User: The target is a DUF4878 domain-containing protein from Neisseriaceae.

Target sequence: MHKMFKWLAVAVVSGVLAACGGGGGSSPESAAKTFVEKSYQGDADAVVAMIHIPEEDKKPGVEEVISGKIKAGVAEQKDYAEKQNGVAEITTEPAQVSPNDSKRATVNVQIKFKNDKTRQDRVRLIEVDGNWKINL

Starting nanobody, numbered sequentially along the chain: QLQLQESGPGLVKPSETLSLTCTVSGGSVESSIYHWGWIRQPPGKGLEWIGHIDYIGSAKYNPSLENRVTISVDTSKNQFSLKLSSVTAADTAVYYCARFLLLSPTEVMVSYRGQGTLVTVSS

Predicted starting complex, target first:
């Protein structure tokens, strides 16, 4: 469970920032950065609000199960960050928008911790009604 | 839009291995919450769960089949597969690849199902 909440730890040091391409407040880069930041802060409610739930899973009880899985992953991310003395820096690489669907993107997010350990999280996103949401 | 497409031979001889591949498009097998796997429906019978796997390779199988079944995932091709060895006529069925959501340690839901492919086991 713990190592597989998709945010797979990769020892990468990178200074690449994705801010140049982000127009308004709904860019895939800004959504991915917020998602990673809130996850390591342990803000489970904020993270749940960012997740896209597919229509086939909008059934009684299923949304609660998905929310529960997200909260468990957020708790693991918070615990990991605390063991690394906290997050020092979060940067994004430019969004890689799907060539076949402009509403789908992937953003690589680089995390540096205060003990100098690093991680890369690959964040998948989908645009729904002008807002980029996390596509787990 | 997510699509799951089964592929593989529709006819398999008794005692051989049934081999199917599911290609995922409109989504990624690399998921932190979904599992990938197979169900089947023999003619005139209900659906039977075969097994599922997460993208790291941790699999769970129907106990009645576990000694003959292997499910694998290939994240580089965005695919997962089924191998069922030593088949008999009883293994004739429509085989579906599926995306599963685990509701609890002991309960699973089919979140999305492919269109299915008939596999006949015959001499």
């Amino acid at each position: 469970m713990h190592k597989m909440f998709k945010w797979l730890a990769v020892a990468v040091v990178s200074g690449v920032l994705a801010a140049c391409g982000g127009g308004g407040g709904s860019s895939p880069e800004s959504a991915a950065k917020t998602f990673v930041e809130k996850s390591y802060q342990g803000d489970a409610d904020a993270v749940v609000a960012m997740i896209h739930i597919p229509e086939e899973d909008k059934k009684p009880g299923v949304e609660e199960v998905i929310s529960g899985k997200i909260k468990a992953g957020v708790a693991e991310q918070k615990d990991y960050a605390e063991k690394q003395n906290g997050v020092a820096e979060i940067t994004t690489e430019p969004a890689q928008v799907s060539p076949n669907d402009s509403k789908r993107a992937t953003v690589n997010v680089q995390i540096k911790f205060k003990n100098d350990k690093t991680r890369q999280d690959r964040v998948r996103l989908i645009e729904v009604d002008g807002n980029w949401k996390i596509n787990l | 839009q997510l699509q799951l497409q089964e592929s593989g031979p529709g006819l398999v001889k008794p005692s051989e291995t049934l081999s199917l591949t599911c290609t995922v498009s409109g989504g990624s097998v690399e998921s932190s919450i979904y599992h990938w796997g197979w169900i089947r429906q023999p003619p005139g019978k209900g659906l039977e769960w075969i097994g599922h796997i997460d993208y790291i390779g941790s699999a769970k199988y129907n106990p009645s089949l576990e000694n003959r079944v292997t499910i694998s995932v290939d994240t580089s091709k965005n695919q997962f597969s089924l191998k069922l060895s030593s088949v008999t006529a009883a293994d004739t069925a429509v085989y579906y690849c599926a995306r599963f959501l685990l509701l609890s340690p002991t309960e699973v839901m089919v979140s999305y199902r492919g269109q299915g492919t008939l596999v006949t086991v015959s001499s």

Expert: Every structure and binding outcome here comes from computation, not from measurement.

User: What does L103Y do to the binder?

Expert: It is predicted to be deleterious. L103, in CDR3, rests against the target's V65, a helix residue. With tyrosine there, no reliable pose emerges, so the new contacts are unknown. A larger, more polar side chain may fit this small hydrophobic spot less well.

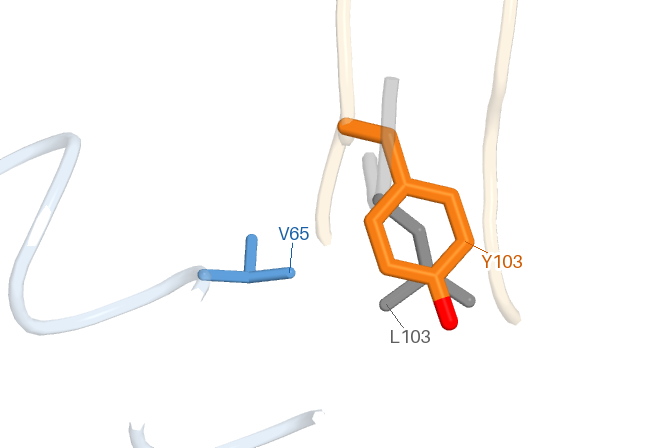
L103Y is shown beside target V65, with the old side chain gray, the new one orange and the target blue. Only one of the repeated predictions is pictured each time, with dashes for its possible hydrogen bonds; some don't hold up in repeat predictions, and the text doesn't count them.

User: What about S32R together with Y34A?

Expert: Predicted affinity falls sharply relative to the start. In CDR1, S32 only grazes target L136, while Y34 lies against target D57 and hydrogen-bonds to it. The mutant cannot be placed with confidence. Alanine lacks both ring and hydroxyl, and arginine adds bulk and charge, so either edit could be responsible.

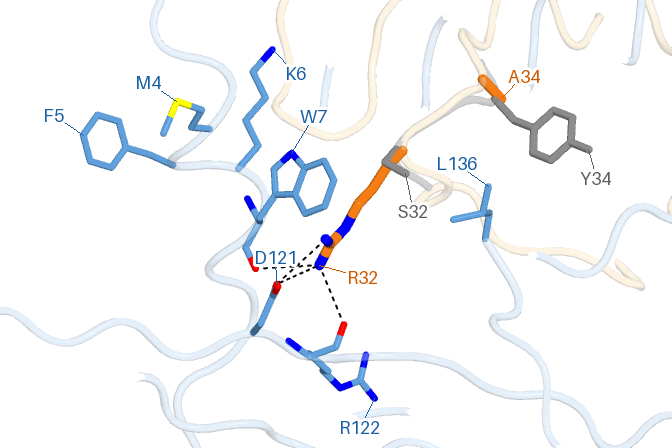
S32R and Y34A are shown with target residues including K6, W7, R122 and L136.

User: And Y34W alone?

Expert: It scores far below the start and has no dependable pose. Tryptophan keeps an aromatic surface but is larger and has no hydroxyl. This suggests that the contact with target D57 depends on tyrosine's particular shape and hydrogen-bonding geometry.

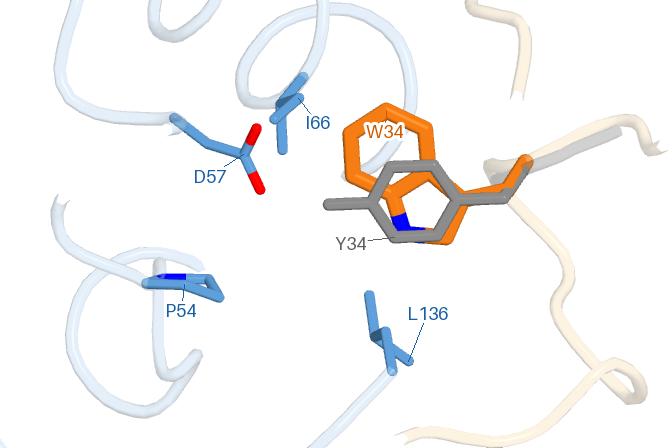
Y34W is shown with target P54, D57, I66 and L136.

User: How does G26Y with R99Y fare?

Expert: The pair is computed to be strongly unfavorable. In the start, the backbone of G26 in CDR1 hydrogen-bonds to target R104, and R99 in CDR3 forms a salt bridge with target E56. The mutant's placement is uncertain. Losing the positive charge or glycine's backbone freedom could each do harm.

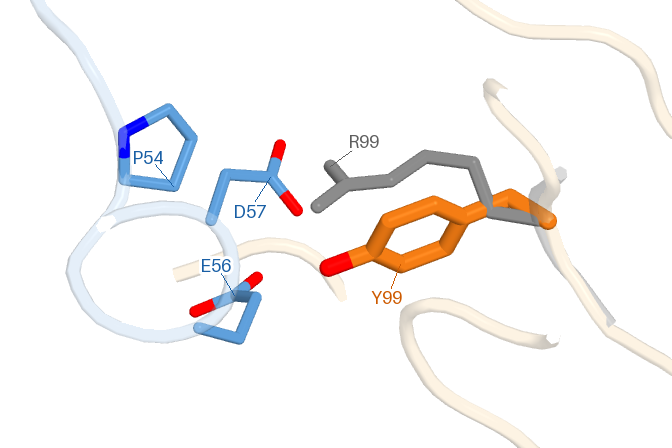
R99Y is overlaid on the earlier design's pose, beside target P54, E56 and D57.

User: What happens with G26S and L101Y?

Expert: Predicted affinity is much lower, and no convincing complex emerges. L101 in CDR3 sits against target I66 and K69, where a tyrosine might be too bulky. Serine might instead disturb the backbone bond from binder position 26 to target R104. The two effects cannot be separated.

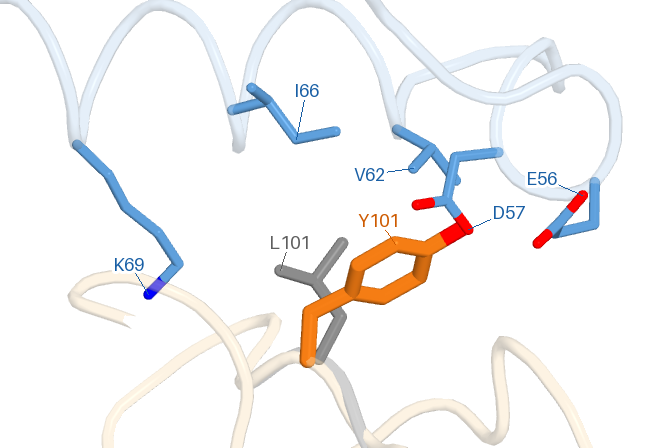
L101Y is overlaid on the earlier design's pose, near target V62, I66 and K69.

User: And I33Y with L102Q?

Expert: This mutant scores far below the start. I33 in CDR1 nestles among target I66, K69 and L136, while L102 in CDR3 hydrogen-bonds through its backbone to target K69. Tyrosine may crowd that largely nonpolar patch, or glutamine may alter the loop, but there is no trustworthy pose to settle it.

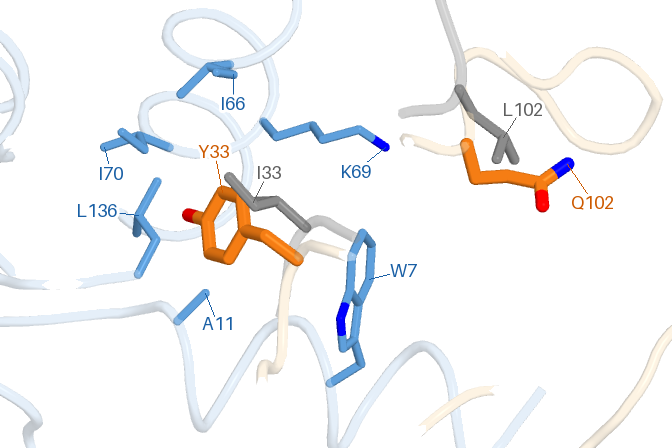
I33Y and L102Q are shown with target residues including W7, I66, K69 and L136.

User: What does S111R do?

Expert: It is predicted to be highly deleterious, so the start remains the running best. S111 in CDR3 hydrogen-bonds to target D57. Arginine could in principle pair with an aspartate, yet the mutant has no reliable pose. The long side chain probably does not fit where serine does.

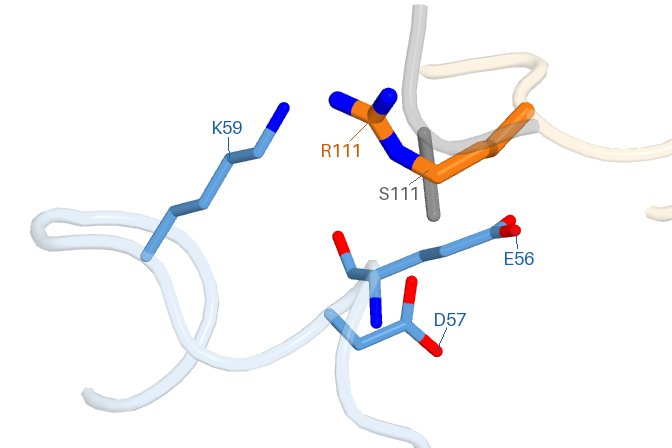
S111R is shown with target E56, D57 and K59.

User: How about I33L plus I56E?

Expert: Predicted affinity rises, and both edits enter the running best. Binder L33 keeps the packing against target I66 and K69 but drops that with L136. In CDR2, I56 has no steady partner, whereas the new glutamate lightly brushes target K3 and K6. Attraction to those lysines or a better leucine fit might help, but the contacts do not clearly explain the gain, and neither edit is isolated.

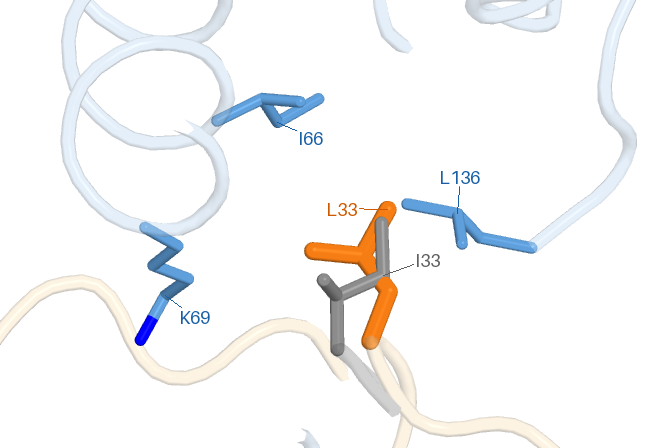
I33L is shown with target I66, K69 and L136.

User: What does R99Q do on that background?

Expert: It scores far below the running best, in which binder R99 forms salt bridges with both target E56 and D57. The mutant cannot be confidently positioned. Glutamine is polar but neutral, which suggests that hydrogen-bonding ability alone does not satisfy this acidic pair.

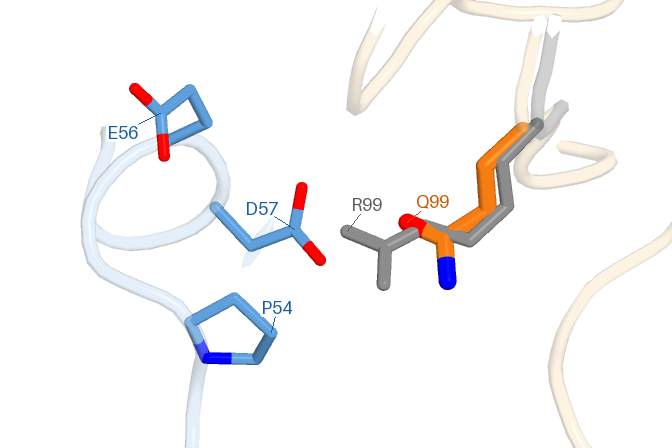
R99Q is shown with target P54, E56 and D57.

User: And E30G?

Expert: It is computed to be unfavorable. E30 in CDR1 forms salt bridges with R122 and R124 on a target strand, and also meets R124 through packing and a backbone hydrogen bond. Glycine keeps only a faint contact with R124, so lost charge pairing is the likely cost.

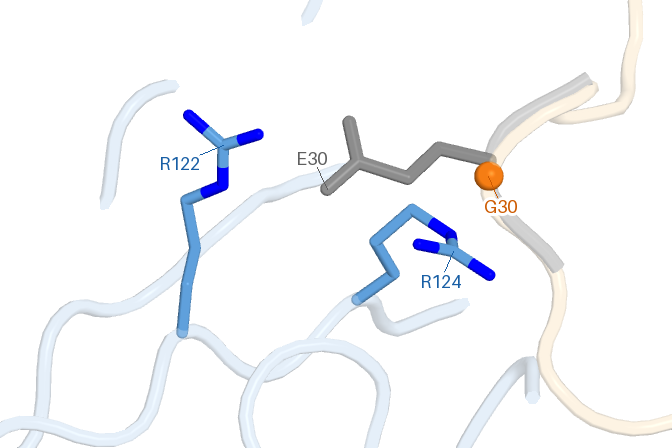
E30G is shown with target R122 and R124.

User: What about S111V?

Expert: Predicted affinity falls. Valine exchanges serine's hydrogen bond to target D57 for packing against target V62, and binder L101 gains contact with target V65. However, binder Y34 stops packing against target D57, and binder R99 loses its salt bridge to target E56. The added hydrophobic contact apparently does not repay the losses around the acidic pair.

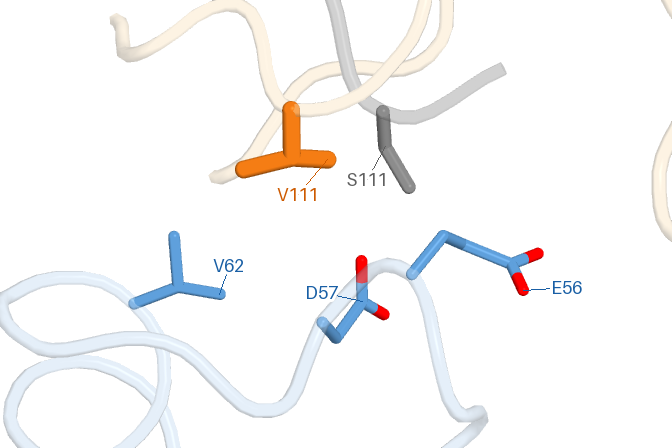
S111V is shown with target E56, D57 and V62.

User: How does R99G fare?

Expert: It is predicted to be strongly deleterious, with no credible pose. Glycine removes the side chain that bridges to target E56 and D57, and may also loosen CDR3. Together with the glutamine mutant, this points to a need for arginine's charge and reach.

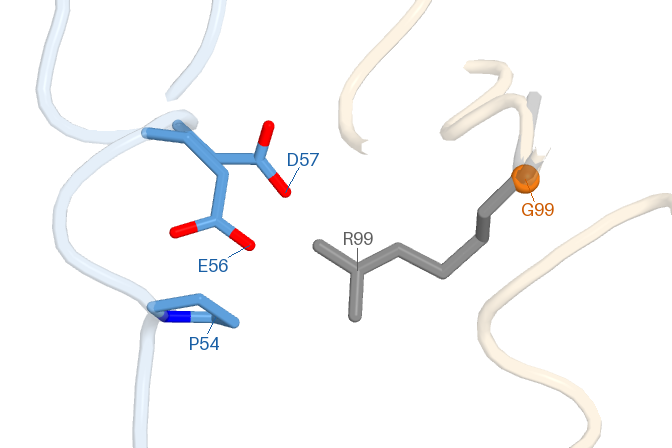
R99G is overlaid on the earlier design's pose, beside target P54, E56 and D57.

User: What happens with M109Y?

Expert: It is computed to be favorable and joins I33L and I56E in the running best. M109 in CDR3 lies against target V62. Tyrosine preserves that contact and adds hydrogen bonds to target K59 and the backbone of target E56. A ring with a polar tip seems well suited to a nonpolar spot bordered by polar groups.

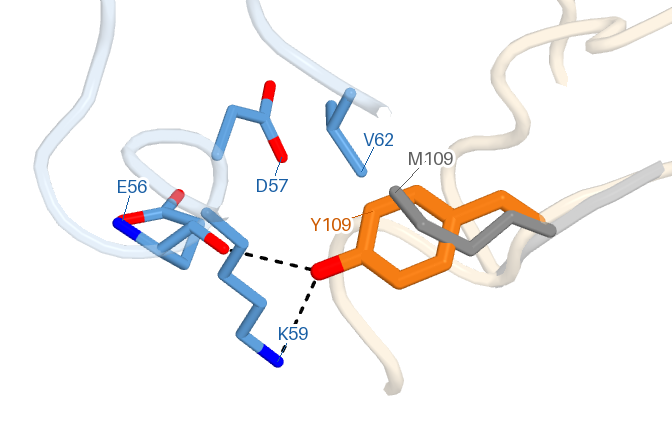
M109Y is shown with target E56, D57, K59 and V62.

User: And D54W?

Expert: Predicted affinity is higher, and the edit is carried forward. D54 in CDR2 forms a salt bridge with target K3, whereas tryptophan leans on K6 in a target helix. Binder R99 also loses its salt bridge to target D57. The gain despite these losses suggests that covering lysine's hydrocarbon stem with a broad ring is worth more here.

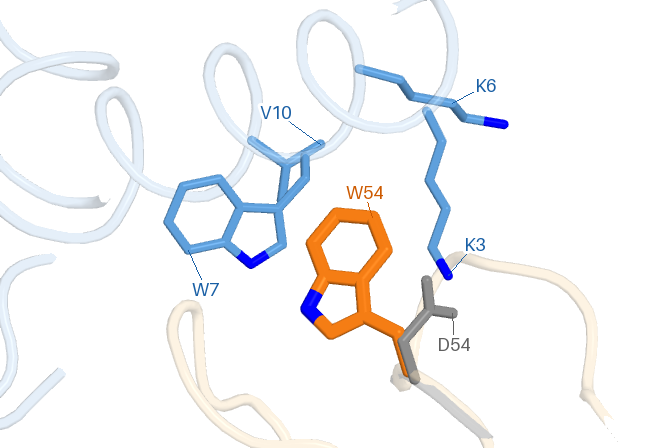
D54W is shown with target K3, K6, W7 and V10.

User: What does Y109W do?

Expert: It is predicted to be neutral, so the running best keeps tyrosine. Both rings pack against target K59 and V62. Tryptophan replaces the hydrogen bonds to target K59 and the E56 backbone with one to target D57, and binder Y34 gains contact with target P54. These exchanges appear roughly to cancel.

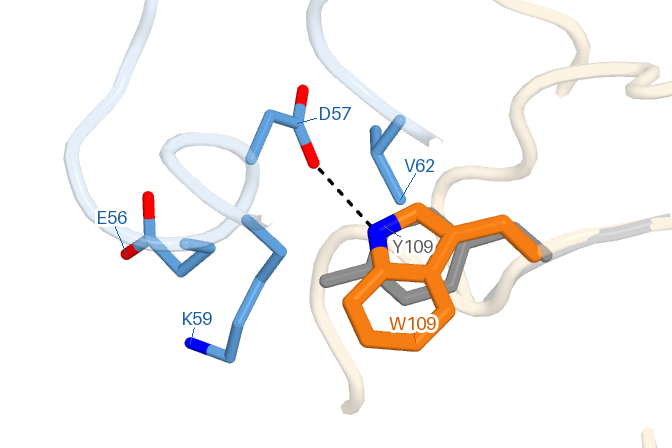
Y109W is shown with target E56, D57, K59 and V62.

User: How about Y109L with S111V?

Expert: The mutant scores far below the running best, and its pose shifts. Leucine loses tyrosine's hydrogen bonds and its packing against target K59, and hardly reaches target V62. Valine again trades the bond to target D57 for contact with V62. Binder L2 gains packing with target E56, binder L101 with target V65, and binder R99 regains its salt bridge to target D57, but these do not compensate. S111V is unfavorable alone on an earlier background, so leucine cannot take all the blame.

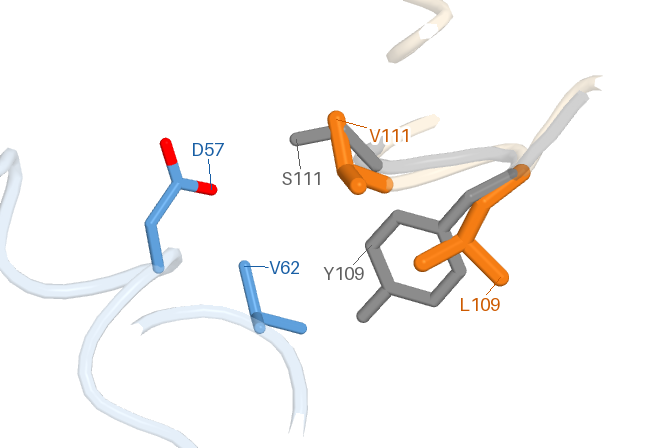
Y109L and S111V are shown near target D57 and V62, with the old binder overlaid on the new pose.

User: Which design is best overall?

Expert: The one carrying I33L, D54W, I56E and M109Y. It scores far above the start, and its interface is predicted with confidence.

Final sequence: QLQLQESGPGLVKPSETLSLTCTVSGGSVESSLYHWGWIRQPPGKGLEWIGHIWYEGSAKYNPSLENRVTISVDTSKNQFSLKLSSVTAADTAVYYCARFLLLSPTEVYVSYRGQGTLVTVSS

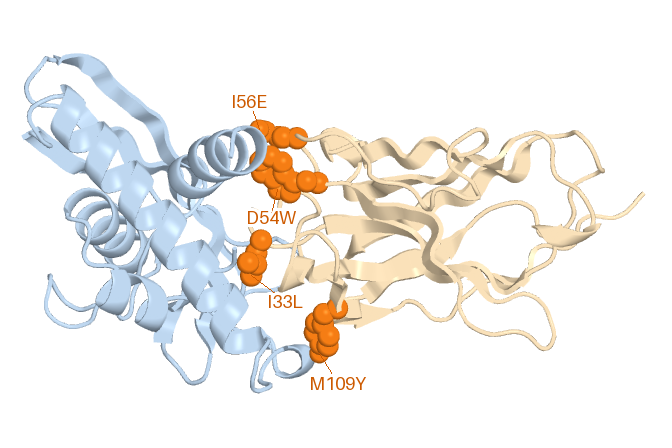
The whole final complex is shown with the target pale blue, the binder pale orange and the side chains that differ from the start as orange spheres.

User: What does this target want from a binder?

Expert: The predictions favor matched charges and compact packing from CDR1 and CDR3. The target's acidic E56 and D57 are best served by arginine at binder position 99, tyrosine at 34 and a small hydrogen-bonding serine at 111. Its basic R122 and R124 favor glutamate at binder position 30. Its helical V65, I66 and K69 suit aliphatic side chains, here leucines at binder positions 33, 101 and 103, supported by a backbone hydrogen bond from 102.

The predictions also favor a hydrogen-bonding aromatic, tyrosine or tryptophan, at binder position 109 against target K59 and V62, and tryptophan at binder position 54 against target K6. Glutamate at binder position 56 may help, though its effect is not separated from that of I33L.

In the binder, they argue against removing the charge at 30 or 99, putting tryptophan at 34 or tyrosine at 103, and replacing S111 with arginine or valine. Tyrosine at 33 or 101, alanine at 34, leucine at 109 and edits to G26 also look risky, but that evidence comes only from paired edits.